Antibody mutations at the surface of a Rhizobium DUF982 protein

The binder, an antibody Fv, covers a surface of a Rhizobium DUF982 domain-containing protein formed by its N-terminal loop and nearby helices, where exposed aromatic side chains lie among acidic ones. All structures and binding effects described here come from computation rather than experiment.

Target sequence: MQWWKQPVIIKTNRLGERMVIESTEGATDFLLSHWPQNSSGYAFTAAKVVLLEAFDGKRQWPDARQALIAALNEANIAFSEG

Starting design: VH: QVQLQQSGPGLVKPSGTLSLTCAVSGASISGGAWWSWVRQSPGRGLEWIGGIFFSVMIKYSPSLKSRVTMSVDQPKNQFSLHLTSVTAADTAVYYCARLEGRTVYWGQGTLVTVSS VL: DIQLTQSPSSLSVSVGDRVTITCRASQAIDFNLAWYQQKPGKAPKLLLYAADKLQSGVPSRFSGSGSGTDFTLTISSLQPEDFATYYCQHQNGLPFFGGGTKVEIK

Backbone model:
Amino acid sequence: MQWWKQPVIIKTNRLGERMVIESTEGATDFLLSHWPQNSSGYAFTAAKVVLLEAFDGKRQWPDARQALIAALNEANIAFSEG
Amino acid sequence: QVQLQQSGPGLVKPSGTLSLTCAVSGASISGGAWWSWVRQSPGRGLEWIGGIFFSVMIKYSPSLKSRVTMSVDQPKNQFSLHLTSVTAADTAVYYCARLEGRTVYWGQGTLVTVSS
Amino acid sequence: DIQLTQSPSSLSVSVGDRVTITCRASQAIDFNLAWYQQKPGKAPKLLLYAADKLQSGVPSRFSGSGSGTDFTLTISSLQPEDFATYYCQHQNGLPFFGGGTKVEIK
């Protein structure tokens, strides 16, 4: 589990709940299983690559977190930074 | 509640194949979790064997990589361990485990003895 | 591959003692270290994750510190239920365990 020192807290309209992302594994699961349809662009594609590299141990948690944030901003998904 | 129930033979002949299965209840194997095997012998302490993050990645311990295979049976909600060419050094208690977020669930443990 | 070296391999201690166990990584691992407690015949129990974060339900006498290569588990005042073997584990990349530290009654 690649833990993040600073979480990302996502509030999605589809789920009606907050999702706390505090690891690269959690970010990967959100991107692959909970991403809204038709909300994918350059930052989403870049985030998948960065998360897989971090998942493989080739990048550290700040890169993974920043990539998720860029994808969330691109998709206009509301979040807060812990 | 998530429960992990192990099954498989407790006795394996030298040069044979060790095969264990972990049946999962209370959670889907396709969920965002690591599904892992760990073993323990008196001479080695805890040893991580490998882990699966479903549909994303499989990792194996480099010291076992040439002899180990892990797999998922999604319809049965189970995952399995196969270790080939066993010797007395593979005698251990084997645990399956689920790591999801901060939570670790363990199987009951299976003593596997390699008879010499 | 990252190797974890625990020291000491065993301790003889008394109830009420302050116990310190160290784990050294062969390469920098940031804070990606867990500590487990294991009693005979039982599966390991997670105590700390991310070097210093206490798992739910773990008593506050357990604490962790360190980053990079040198990590410490501390038990501030040992209780009778704390006699066990303790393992560190790398939490990122390949999750190898340390060799363990057995904490025994003096």

Numbering is sequential along each chain. The light chain mainly meets the target's Met1 to Lys5 and Trp61, while the heavy chain covers Glu22, Glu25, Phe55 and Asp56. Each mutant is made from, and compared with, the baseline: the best design so far.

1. The first mutant combines heavy-chain W34F and M57F with light-chain F31Y and Q91E. On the target, Trp34 contacts Phe55 and hydrogen-bonds to Glu25, Met57 touches Phe55 and Asp56, Phe31 lies against Trp3, Trp4, Lys5 and Trp61, and Gln91 bonds backbone to backbone with Met1. With these mutations, the binder is predicted to end up binding far worse. No reliable complex emerges, so the cause is uncertain, although phenylalanine cannot donate Trp34's hydrogen bond.

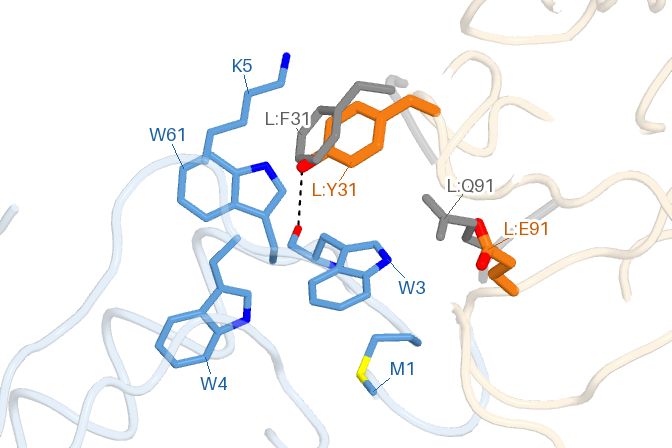
Light-chain F31Y and Q91E near target Met1, Trp3, Trp4, Lys5 and Trp61, with old side chains gray, new ones orange and target residues blue. Only one of the repeated predictions is pictured each time, with dashes for its possible hydrogen bonds; the description keeps to bonds found in a majority of the models.

2. Heavy-chain F53Y and K59R accompany light-chain D30F and Y49F. Phe53 contacts target Glu25 and Phe55, Lys59 bonds to the Phe55 backbone, Asp30 grazes Trp61, and Tyr49 rests against Trp3. The set is a large predicted loss for binding. Tyr53 bonds to the Glu25 backbone, Arg59 forms a salt bridge with Asp56, Phe30 meets Gln60 and Trp61, and Phe49 keeps Trp3. Both heavy-chain positions let go of Phe55, which may outweigh these new contacts.

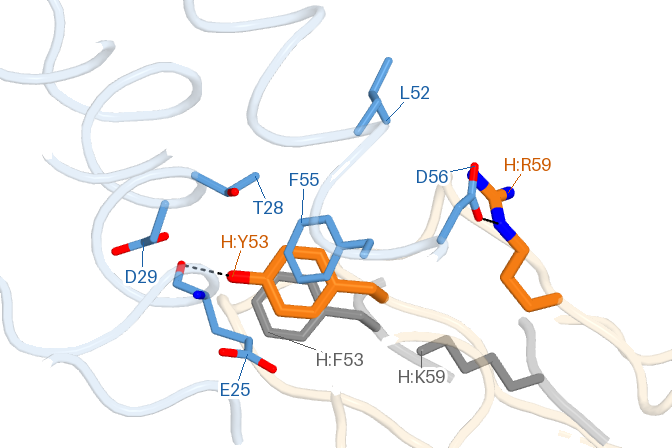
Heavy-chain F53Y and K59R beside target Glu25, Thr28, Phe55 and Asp56.

3. Heavy-chain G32S, W35Q and K59S are joined by light-chain F31Y. Gly32 skims target Asp29, Trp35 has no stable target contact, Lys59 holds the Phe55 backbone, and Phe31 sits among Trp3, Trp4, Lys5 and Trp61. This mutant should bind less avidly than the baseline. Ser32 meets Asp29, and Tyr31 hydrogen-bonds to Trp61 and the backbones of Trp3 and Lys5, but leaves Trp4. Ser59 loses the Phe55 bond. Either loss could matter, as could replacing Trp35, which may support the antibody's fold.

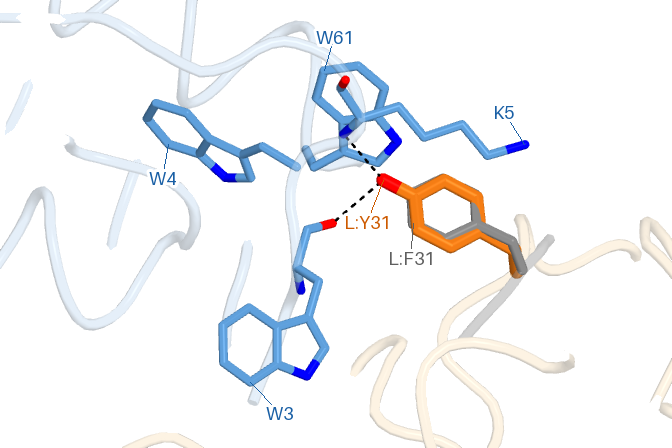
Light-chain F31Y among target Trp3, Trp4, Lys5 and Trp61.

4. Light-chain N32Q lengthens an asparagine that only brushes target Met1, Gln2, Trp3 and Gln60. As far as predicted binding goes, the mutation is beneficial. Gln32 settles against Gln2 and Trp3 and bonds to the Trp3 backbone, while light-chain Gln91 also gains a bond to Trp3. The extra methylene probably brings the amide within reach of the loop. This mutant becomes the baseline.

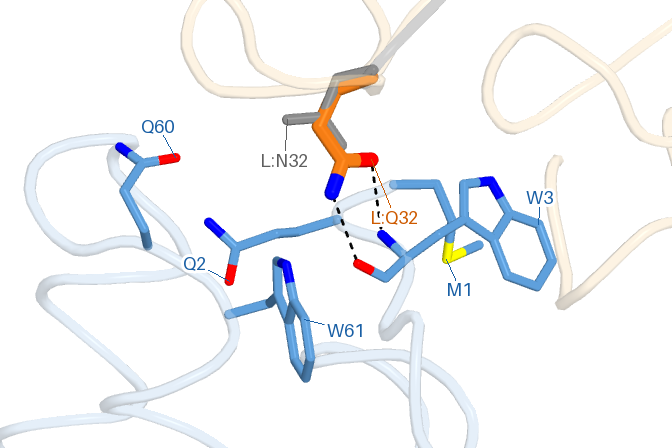
Light-chain N32Q beside target Met1, Gln2, Trp3 and Gln60.

5. Light-chain N92D puts a charge on a residue that now touches and hydrogen-bonds to target Gln2. The binder is expected to end up binding about as well as before. Asp92 keeps both interactions, although light-chain Asp30 loses a bond it makes to Trp61 in the baseline. These similarly shaped side chains can both accept a hydrogen bond, which may make them interchangeable here. The baseline stands.

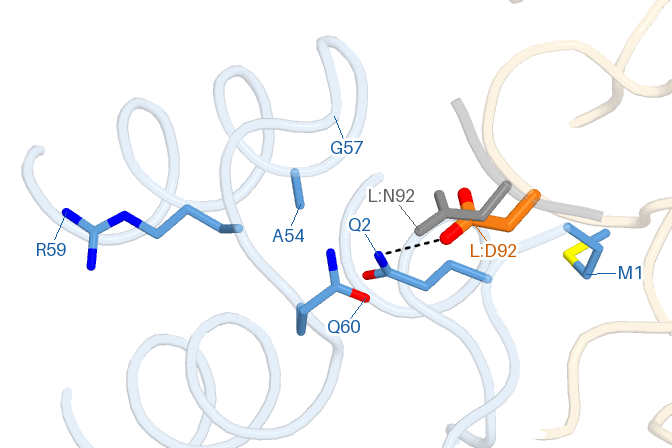
Light-chain N92D near target Met1, Gln2 and Gln60.

6. Heavy-chain F53Y, L99Q and G101R are combined with light-chain N92D. Phe53 contacts target Glu25 and Phe55, Leu99 grazes Met1, Gly101 skims Met1 and Trp3, and Asn92 bonds to Gln2. The combination is a computed gain for binding, and all its mutations are carried forward. Tyr53 keeps its contacts and bonds to Asp29, Gln99 lies against Met1, Arg101 forms a salt bridge with Glu22, and Asp92 retains Gln2. Since N92D alone is neutral, the heavy chain probably supplies the gain, with charge pairing one plausible source.

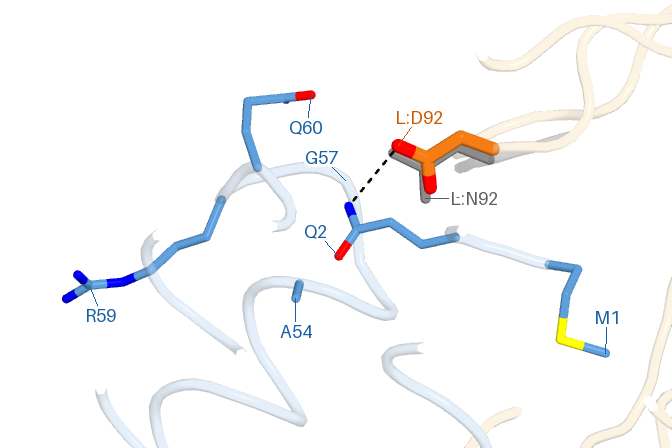
Light-chain N92D with target Met1, Gln2 and Gln60.

7. Heavy-chain G32F enlarges the glycine at the edge of target Asp29, while light-chain F31L removes the ring lying against Trp3, Trp4, Lys5 and Trp61. This mutant should bind less avidly than the baseline. Phe32 reaches Asp29 and Leu32, but Leu31 keeps only Trp3 and Lys5. Leucine may be too small to span the tryptophans, though the two mutations are not separated.

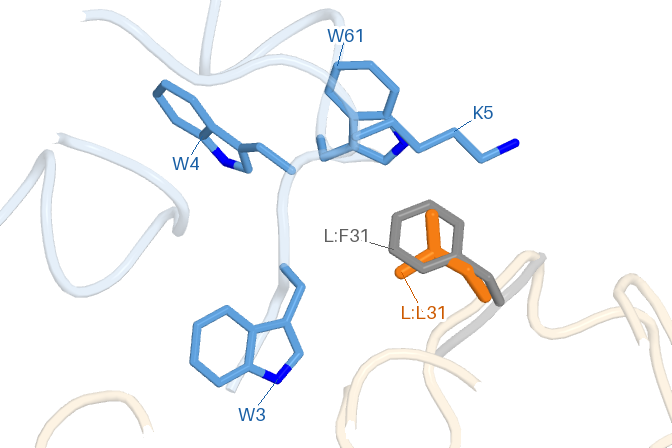
Light-chain F31L among target Trp3, Trp4, Lys5 and Trp61.

8. Heavy-chain Y53F and F54L alter neighbouring residues. Tyr53 contacts target Glu25 and Phe55 and bonds to Asp29, whereas Phe54 has no lasting partner. For predicted binding, the pair is neutral, and it is not kept. Phe53 contacts Glu25 and Thr28, and Leu54 meets Asp29. Some contacts with Phe55, Asp56 and Trp61 lapse, and the structure does not explain why this costs so little. The tyrosine hydroxyl appears dispensable.

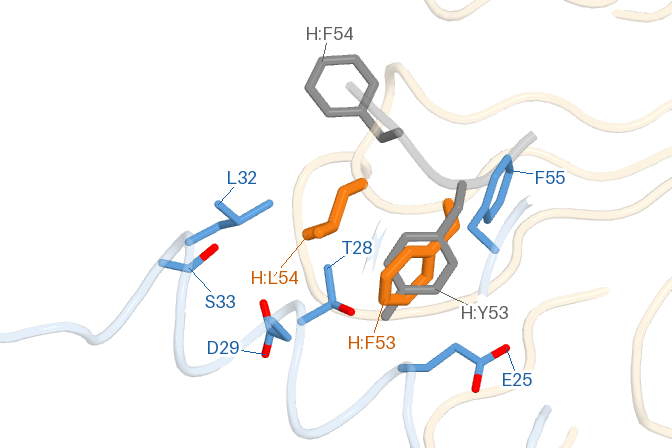
Heavy-chain Y53F and F54L near target Glu25, Thr28, Asp29 and Phe55.

9. Heavy-chain F54L is now made alone, replacing a ring with no consistent target contact. The modelled binder ends up binding about as well as before. Leu54 likewise finds no regular partner, suggesting that this position is peripheral. The baseline is unchanged.

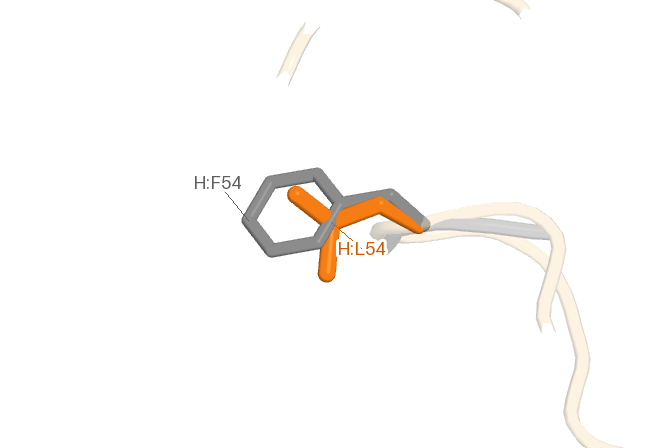
Heavy-chain F54L, with no target residue close enough to be drawn.

10. Heavy-chain M57I and R101L accompany light-chain F31I and D92N. Met57 contacts target Leu52, Phe55 and Asp56, Arg101 pairs with Glu22, Phe31 lies among Lys5 and the tryptophans, and Asp92 bonds to Gln2. Together they are a predicted loss for binding. Ile57 and Leu101 only graze the target, Ile31 keeps just Lys5, and Asn92 touches Gln2 without bonding. A new salt bridge from light-chain Asp30 to Lys5 apparently cannot offset these scattered losses.

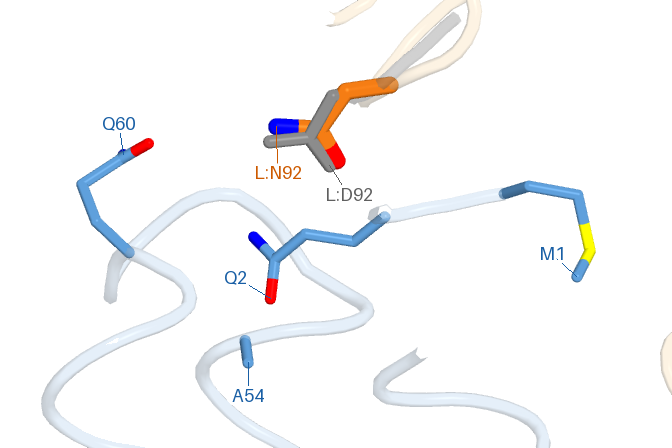
Light-chain D92N beside target Met1, Gln2 and Gln60.

11. Light-chain F31R exchanges the ring contacting target Trp3, Trp4, Lys5 and Trp61 for a long cationic side chain. This mutant should bind far less avidly than the baseline. Arg31 makes no stable contact with the target. Although arginine can stack against tryptophan, this site seems to favor a rigid, nonpolar ring, and Lys5 may repel the charge.

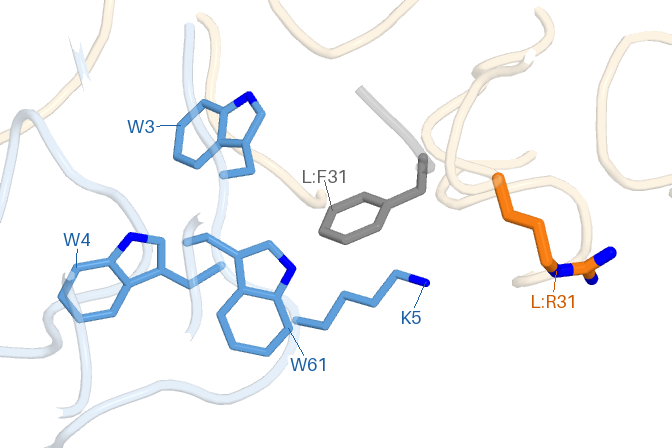
Light-chain F31R among target Trp3, Trp4, Lys5 and Trp61.

12. Heavy-chain W34Q and R101L are combined with light-chain D30W and F31Y. Trp34 holds target Glu25 and Phe55, Arg101 pairs with Glu22, Asp30 bonds to Trp61, and Phe31 fills the tryptophan patch. In the prediction, the set is severely detrimental to binding. The complex is too uncertain for its contacts to be read. As in mutant 1, both Trp34 and Phe31 are replaced. Because F31Y still permits a defined complex in mutant 3, Trp34 is the stronger suspect, though it is never changed alone.

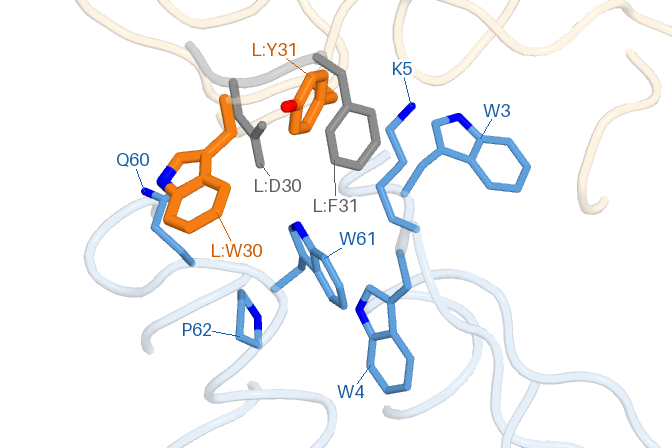
Light-chain F31Y and D30W near target Trp3, Trp4, Lys5, Gln60 and Trp61.

13. Heavy-chain Y53F and M57I change residues that both touch target Phe55. Tyr53 also engages Glu25 and Asp29, and Met57 reaches Leu52 and Asp56. The binder is computed to end up binding about as well as before, so the baseline stays. Phe53 contacts Glu25, Thr28 and Phe55, while Ile57 retains only Phe55. Continued nonpolar cover of that ring may suffice, perhaps helped by heavy-chain Phe54 now meeting Asp29 and Leu32.

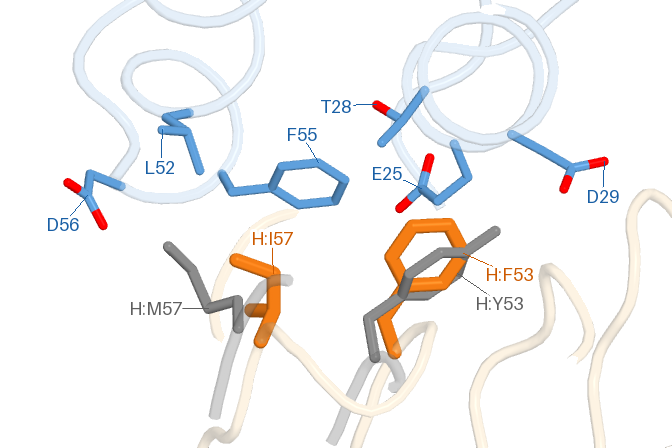
Heavy-chain Y53F and M57I near target Glu25, Asp29, Phe55 and Asp56.

14. Heavy-chain F54L is paired with light-chain Q91S. Phe54 has no settled contact, while Gln91 bonds to target Trp3 and, through its backbone, to Met1. The pair is a predicted gain for binding and becomes the baseline. Leu54 remains unengaged. Ser91 gives up Trp3 but keeps the backbone bond and adds another to the Met1 backbone, while heavy-chain Tyr53 shifts its bond from Asp29 to the Glu25 backbone. Since F54L alone is neutral, Q91S probably deserves the credit, its short hydroxyl side chain suiting the target's N-terminus.

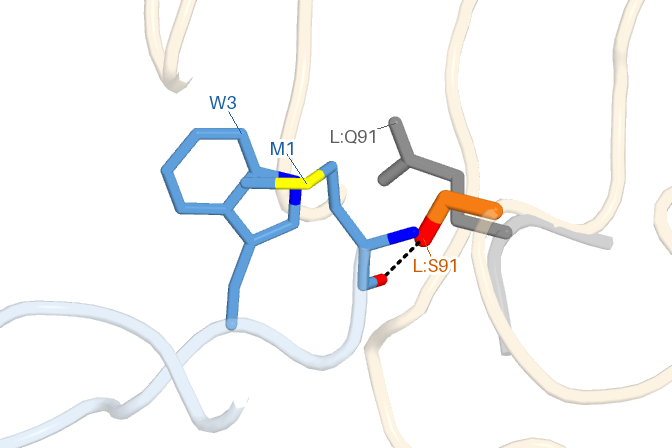
Light-chain Q91S beside target Met1 and Trp3.

15. Light-chain A50W enlarges a small residue resting against target Trp3. This mutant should bind far less avidly than the baseline and is not kept. Trp50 still touches Trp3, and heavy-chain Leu54 meets Asp29, but heavy-chain Val56, Met57 and Gln99 lose Phe55, Asp56 and Met1, respectively. The bulky indole probably displaces the target, disturbing distant contacts.

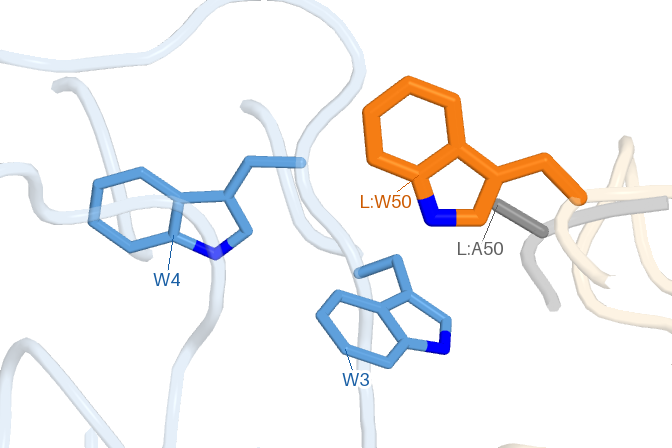
Light-chain A50W beside target Trp3 and Trp4.

The best design overall is mutant 14, predicted to bind far better than the start. It carries heavy-chain F53Y, F54L, L99Q and G101R, and light-chain N32Q, Q91S and N92D.

Final design: VH: QVQLQQSGPGLVKPSGTLSLTCAVSGASISGGAWWSWVRQSPGRGLEWIGGIYLSVMIKYSPSLKSRVTMSVDQPKNQFSLHLTSVTAADTAVYYCARQERRTVYWGQGTLVTVSS VL: DIQLTQSPSSLSVSVGDRVTITCRASQAIDFQLAWYQQKPGKAPKLLLYAADKLQSGVPSRFSGSGSGTDFTLTISSLQPEDFATYYCQHSDGLPFFGGGTKVEIK

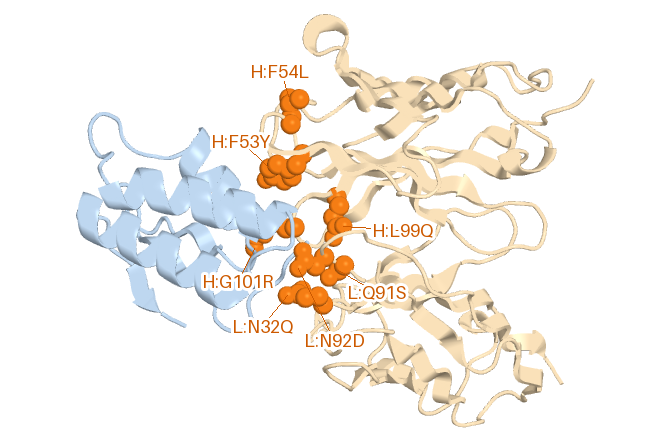
The final complex, with the target pale blue, the binder pale orange and side chains that differ from the start as orange spheres.

The predictions favor a binder that fits both aromatic patches of this target and hydrogen-bonds to its N-terminal backbone. On the light chain, they prefer phenylalanine at 31 against the tryptophans, glutamine at 32 to reach the Trp3 backbone, serine at 91 beside Met1, and a small residue at 50. Position 92 accepts asparagine or aspartate opposite Gln2.

On the heavy chain, with less direct evidence, they favor Trp34 across target Glu25 and Phe55, an aromatic ring at 53, a nonpolar residue at 57, and Lys59 at the Phe55 backbone. Gln99 meets Met1, and Arg101 and Arg102 complement Glu22. The clearest things to avoid are positive charge at light-chain 31 and bulk at light-chain 50. Replacing heavy-chain Trp34 or Lys59, or making light-chain 31 aliphatic, also looks unfavorable, though these changes occur only in combination with others.